# Shaping a minibinder for a riboflavin kinase/FMN adenylyltransferase

The binder covers a surface of helices and loops, where charged side chains border a hydrophobic pocket, on the putative bifunctional riboflavin kinase/FMN adenylyltransferase of Geobacillus thermodenitrificans. All structures and binding effects described here are computed, not measured.

Target sequence: MKVHEANQGLTLPGSVVAIGAFDGVHQGHQAVLRQAVERSRQLGVESVAYTIDPPPRCRFQGSRMLTTLQEKLDRFAVLGLNHAVVAHFDERYAARRVDAFIRELTALNPREVIVGQDFRFGRNREGDVALLRRHFPVRIVQTVCCADGQRISSTRIRELIERGEWEQSTVLLGWPLSS

Starting binder: GVLRELEEALRRLKIIRRKLKQGGDPVELFRKLDRVLKKFFRLRRQKGLSREAKRIIRKINREVERIMKMYGFDDD

Backbone model:
Amino acid sequence: MKVHEANQGLTLPGSVVAIGAFDGVHQGHQAVLRQAVERSRQLGVESVAYTIDPPPRCRFQGSRMLTTLQEKLDRFAVLGLNHAVVAHFDERYAARRVDAFIRELTALNPREVIVGQDFRFGRNREGDVALLRRHFPVRIVQTVCCADGQRISSTRIRELIERGEWEQSTVLLGWPLSS
Amino acid sequence: GVLRELEEALRRLKIIRRKLKQGGDPVELFRKLDRVLKKFFRLRRQKGLSREAKRIIRKINREVERIMKMYGFDDD
Repeated sequence: MKVHEANQGLTLPGSVVAIGAFDGVHQGHQAVLRQAVERSRQLGVESVAYTIDPPPRCRFQGSRMLTTLQEKLDRFAVLGLNHAVVAHFDERYAARRVDAFIRELTALNPREVIVGQDFRFGRNREGDVALLRRHFPVRIVQTVCCADGQRISSTRIRELIERGEWEQSTVLLGWPLSS
Repeated sequence: GVLRELEEALRRLKIIRRKLKQGGDPVELFRKLDRVLKKFFRLRRQKGLSREAKRIIRKINREVERIMKMYGFDDD
């Protein structure tokens, strides 16, 4: 897997791009990423995980990251992604308009963009899946739930870890906990 | 005390969110946000927080969630 910074201008002749913060690369994230790998193979193009570091939730909520950037990238590689594009989340990135994000994706020539149901983008949350679909073919992956019917989320996993519920957090995550 | 500082943080977050909606400078507002959040995280980590302090923290968390949705992309 090749790793790129978002501002380095990676250009591909075609791709399938999965987009998300992917903190922890939990089972819900894996559904999105595996779909990207599967679709890229079917279409004869390369798969890309477009991610952001640190995750905005961690910056805004003071939450502990479930993985370091390197651990997240290692998990992308295990899942079979060809490329990871890493956006640095800082004050300038947070202030970017939606058209800057669209231009970055356009350079990857996406045959499909794959996102989870909760995905949002752009300054002031002016972008959503409907806006993204105006520019690219978008596939939405359904929310993954645990056995009790609740959504698998990074927030839920962090709450379980805070309560010392290690076994359940590992089940939702689908990986060993990072120490 | 801690309760008064939490109420001040909530008020400042509401002002920041309002200014973002009104088209204020997002870089300047992010810097103000960052300073408020740094103080809030220190207050939230204190032991022995009252039920009232915990109630205000929940209001702050909701306000932060709304502001976060105005910046960058997100998934959970």

The binder meets the target with its second and third helices and its tail. Each design is made from, and compared with, the best so far, called the parent sequence.

## F41H, R44H, M70Y and D76E

Do these changes make a better or a worse binder? A worse one, by prediction. On the second helix, His41 gains hydrogen bonds, but His44 loses the one to target Gln61. Binder Tyr70 stops packing against target Asn124, while the tail's Glu76 keeps the salt bridge to target Arg57.

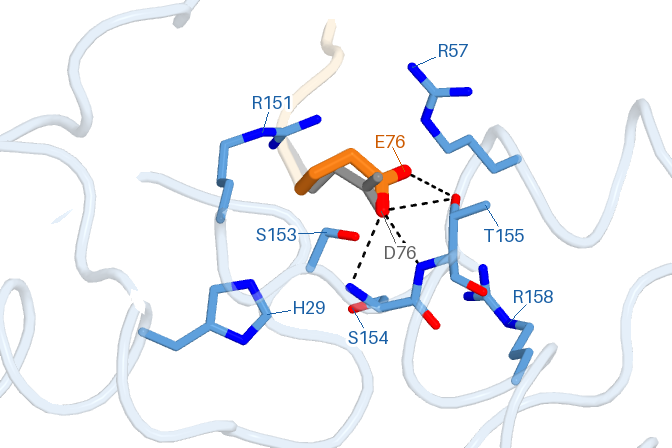
D76E (old side chain gray, new orange) is shown with target residues in blue, including His29, Arg57 and Ser154. Only one of the repeated predictions is pictured each time, with dashes for its possible hydrogen bonds; the text counts only contacts that most of the models share.

## F30Y, D34Y, R44S and D75M

Would this set disrupt binding? Yes, predicted binding suffers greatly. Binder Tyr34 cannot keep the salt bridge to target Arg59, and the short Ser44 loses target Gln61. These losses may outweigh the hydrophobic contacts of binder Met75 in the pocket. Binder Tyr30 keeps most of the old ring's neighbors.

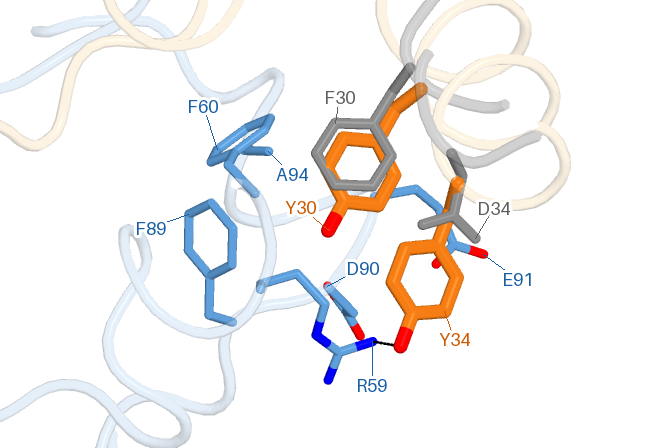
F30Y and D34Y appear with target Arg59, Phe60 and Glu91.

## R45T, D74H and D75R

With these changes, would the complex be more or less stable? Less stable, as modelled. The pose shifts, and binder His74 enters the pocket, giving up a salt bridge to target Arg57. Binder Arg75 brings positive charge near that arginine, suggesting repulsion. Binder position 45 has no steady contact either way.

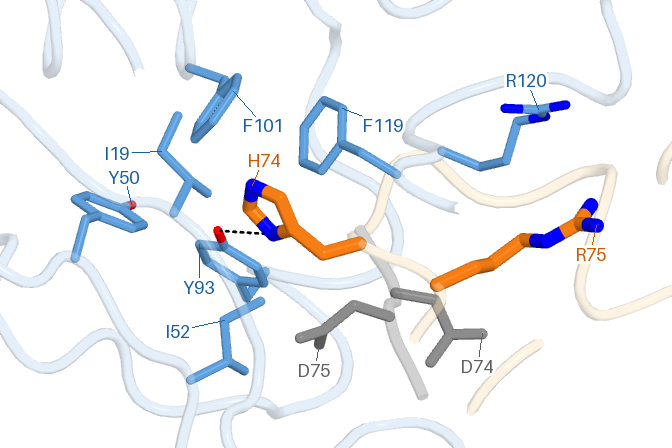
D74H and D75R appear with target Ile52, Tyr93 and Arg120.

## V27K, D34Y and D76Y

Do these changes leave the target bound more firmly? No, far less firmly in the prediction. No reliable pose emerges, so new contacts cannot explain it. Removing binder Asp34 and Asp76 does sacrifice salt bridges to target Arg59 and Arg57, respectively.

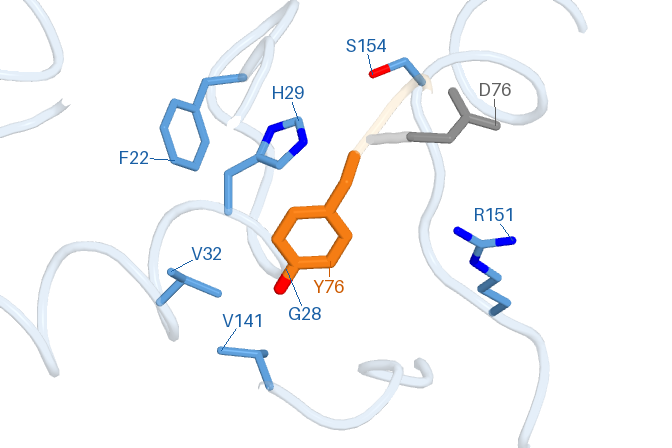
D76Y is drawn with target Phe22, His29 and Arg151.

## P26V, F41A and K69Q

Does this variant bind more tightly than the parent sequence? No, it is expected to bind less tightly. The small binder Ala41 loses the ring's packing against target Phe60, Gln61 and Gly62, a plausible cost. Binder Val26 leaves target Arg123, and binder Gln69 moves from target Arg125 to Arg120 and Gly122.

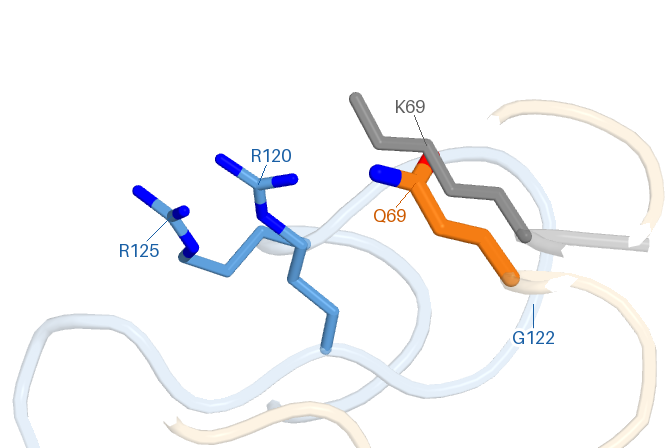
K69Q is shown with target Arg120, Gly122 and Arg125.

## L20Q, V27Y and F73M

Is the binder better or worse for these changes? The prediction is worse. Binder Met73 stays in the pocket but loses target Tyr93, Phe119 and Phe121, rings that may prefer an aromatic partner. Binder Tyr27 still meets target Glu91, and binder Gln20 only grazes target Arg123.

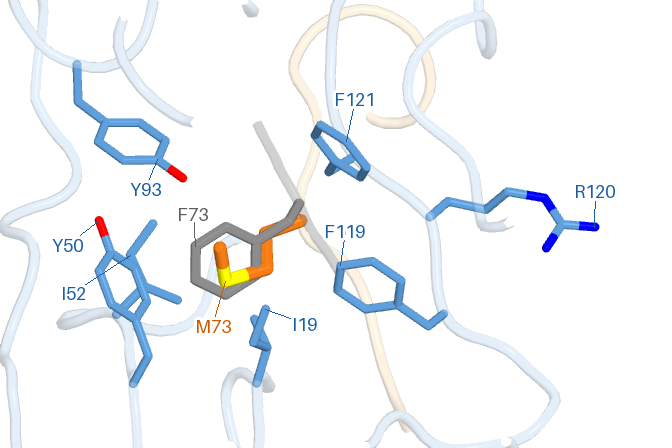
F73M appears with target Ile19, Tyr50 and Tyr93.

## R44Q, K69E, Y71W and F73I

Would binding be disrupted here? Yes, severely, according to the model. Binder Glu69 gains a salt bridge to target Arg125, and binder Trp71 adds hydrogen bonds. However, binder Ile73 loses target Tyr93, Phe119 and Phe121, and binder Gln44 loses target Gln61, which together may cost more.

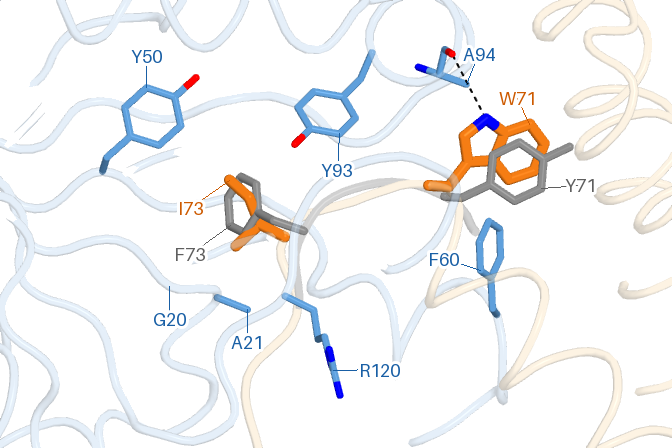
F73I and Y71W appear with target Tyr50, Phe60 and Ala94.

## D34S, M68Q, K69D and M70A

Would these changes raise or lower the stability of the complex? Computed stability falls. Binder Gln68 hydrogen-bonds to target Gln61, and binder Asp69 pairs with target Arg120. Perhaps that cannot repay the loss of the target Arg59 salt bridge at binder Ser34 and of the target Asn124 contacts at binder Ala70.

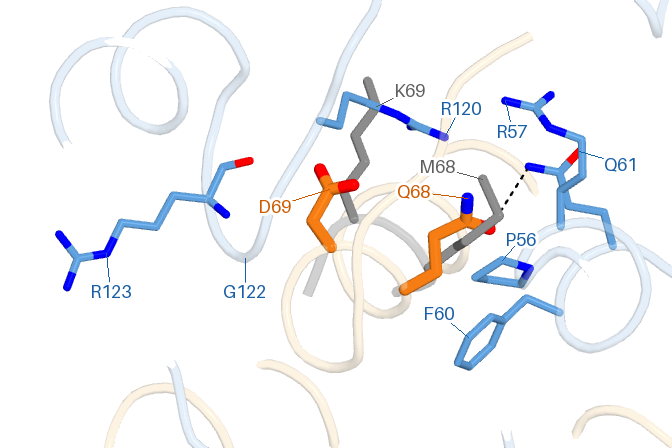
M68Q and K69D are drawn with target Phe60, Gln61 and Arg120.

## F30R, L33M and R45Y

Is the target held more firmly after these changes? No, the predicted hold is much weaker. Binder Arg30 keeps much of the ring's packing but puts positive charge beside target Arg59, probably unfavorably. Binder Met33 still meets target Phe60, while binder Tyr45 just brushes target Gly62.

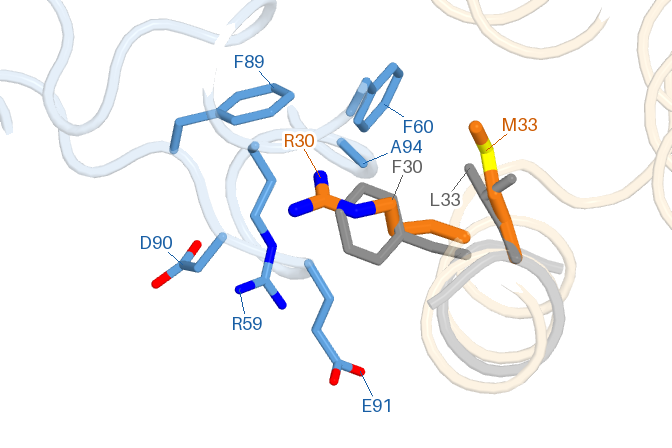
F30R and L33M appear with target Arg59, Phe60 and Phe89.

## F30D, V64L and D76Q

Does this design bind more tightly? No, less tightly, by prediction. Binder Asp30 pairs with target Arg59, but sits near the target's acidic Glu91 and loses its Phe60 and Phe89. Neutral binder Gln76 gives up the salt bridge to target Arg57. Either change could hurt, whereas binder Leu64 retains target Phe60.

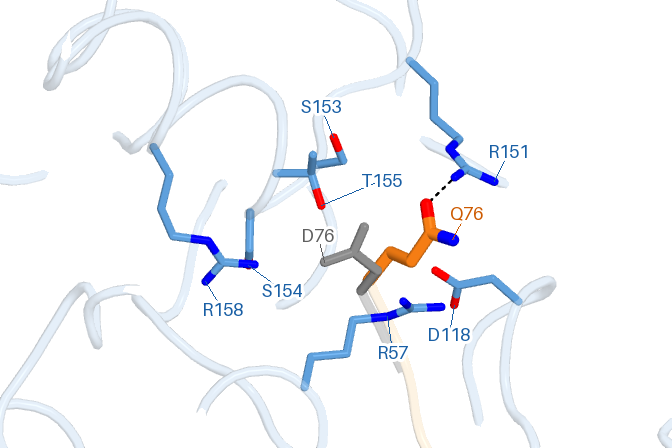
D76Q is shown with target Arg57, Arg151 and Ser154.

## F41H, M70F and F73M

Does this combination give a better or a worse binder? A far worse one, as computed. Binder His41 keeps only target Gly62, and binder Glu65 loses its salt bridge to target Arg57. Binder Phe70 and Met73 retain most of the old packing, so contacts explain the large drop only partly.

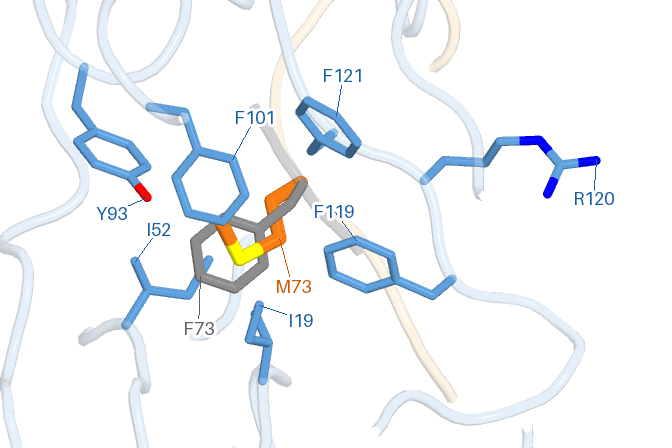
F73M is drawn with target Tyr93, Phe101 and Phe121.

## V27K, V64Q and G72L

Would these changes disrupt binding? Yes, modelled binding weakens sharply. Polar binder Gln64 hardly reaches target Phe60, and binder Lys27 still lies against target Glu91. Binder Leu72 gains packing in the pocket, but replacing glycine may restrict how the tail bends.

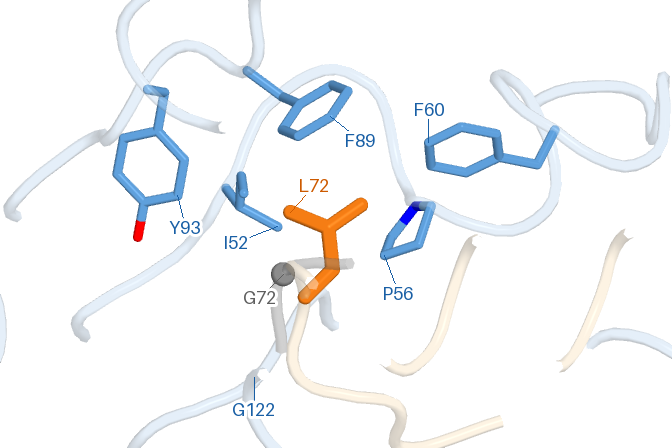
G72L appears with target Ile52, Pro56 and Phe89.

## M68Q, M70L and F73W

With these changes, would the complex be more or less stable? Slightly more stable in the prediction, and this becomes the parent sequence. Binder Trp73 keeps target Tyr93 and Phe121 and also reaches Pro56 and Phe89, so the larger ring may suit the pocket. Binder Gln68 hydrogen-bonds to target Gln61, and binder Leu70 keeps the backbone bond to target Asn124. No single change can take the credit.

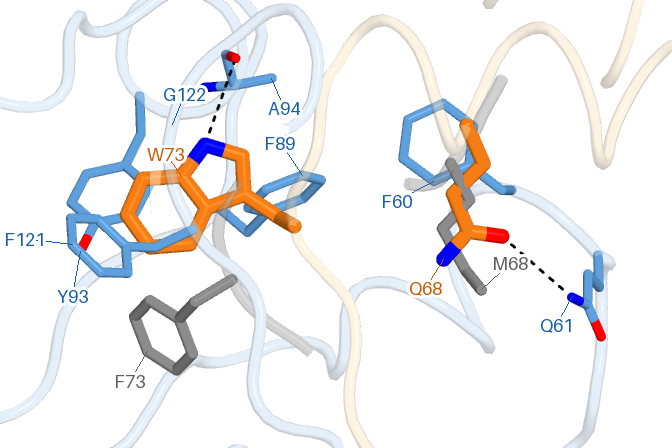
F73W and M68Q appear with target Gln61, Phe89 and Tyr93.

## K21E, K38E, D74N and D75M

Does this set leave the target bound more firmly? Yes, predicted binding is firmer, and all these changes carry forward. Binder Met75 reaches target Ile19, Ile52, Phe101 and Phe119, hydrophobic neighbors that probably suit it better than aspartate. Binder Asn74 trades the salt bridge to target Arg57 for a hydrogen bond to the backbone of target Asp118. Binder Glu21 and Glu38 make no lasting contact.

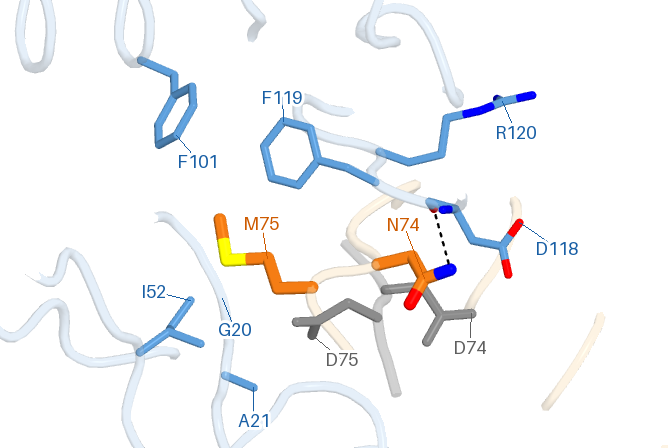
D75M and D74N are shown with target Ile52, Phe101 and Asp118.

## D34S, L37R, Q68E and K69D

Does this variant bind more tightly than the parent sequence? No, far weaker binding is expected. The pose is too uncertain to supply an explanation, though the design removes binder Asp34, which pairs with target Arg59, and puts charges at two positions that lay against target Phe60.

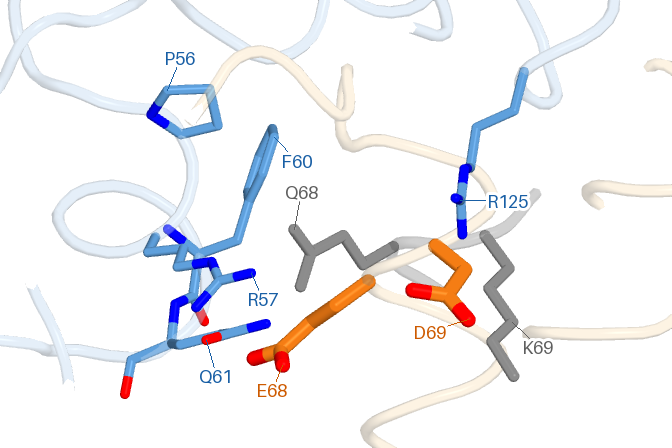
Q68E and K69D appear with target Phe60, Gln61 and Arg125.

## L70F, W73M and M75D

Is the result a better or a worse binder? Worse, the model suggests. Binder Met73 loses target Phe89, Tyr93 and Phe121 and takes over some pocket contacts that binder Asp75 gives up. A less fully occupied pocket may outweigh the added packing of binder Phe70 against target Asn124.

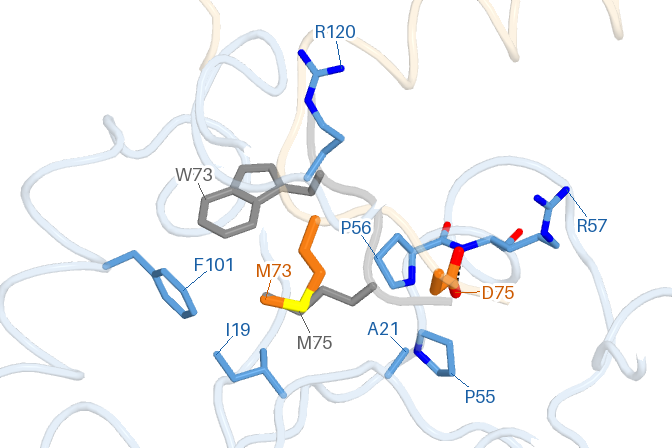
W73M and M75D are drawn with target Ile19, Arg57 and Phe101.

## E7R, V64I and K69D

Would these changes disrupt binding? No, they enhance predicted binding and are kept. Binder Asp69 turns a meeting of like charges with target Arg125 into a salt bridge. This is a plausible but unisolated cause, and K69D also appears in designs that fare worse. Binder Ile64 keeps target Phe60, while binder Arg7 has no steady contact.

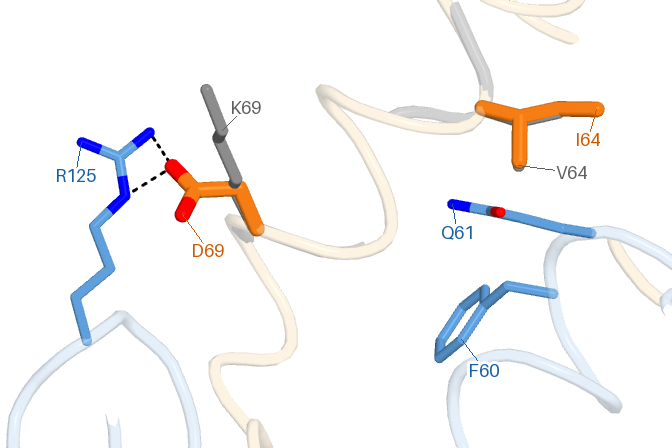
K69D and V64I appear with target Phe60, Gln61 and Arg125.

## What this target wants from a binder

The best design overall carries E7R, K21E, K38E, V64I, M68Q, K69D, M70L, F73W, D74N and D75M. It is predicted to bind far better than the start, with a confidently modelled interface.

Final binder: GVLRELREALRRLKIIRRKLEQGGDPVELFRKLDRVLEKFFRLRRQKGLSREAKRIIRKINREIERIQDLYGWNMD

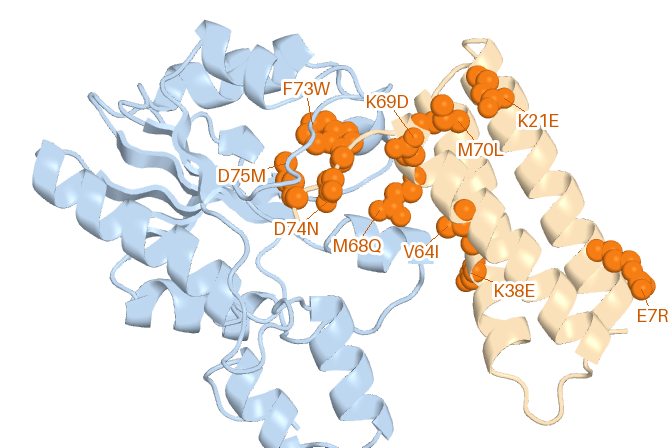
The final complex shows the target in pale blue and the binder in pale orange, with side chains that differ from the start as orange spheres.

Because the changes come in groups, preferences at single positions are inferences. In the binder's tail, the predictions favor filling the pocket with Trp73 and Met75 together, beside a flexible Gly72. On the helices, they favor hydrophobic binder Phe30, Leu33, Leu37, Ile64 and Tyr71 around target Phe60, with binder Phe41, Arg44 and Gln68 meeting target Gln61. They also favor acidic binder residues at 34, 69 and 76, facing target Arg59, Arg125 and Arg57, respectively.

The predictions disfavor designs that put charges in the hydrophobic cluster, shrink binder position 73, remove binder Asp34, or bring positive charge beside the target's arginines.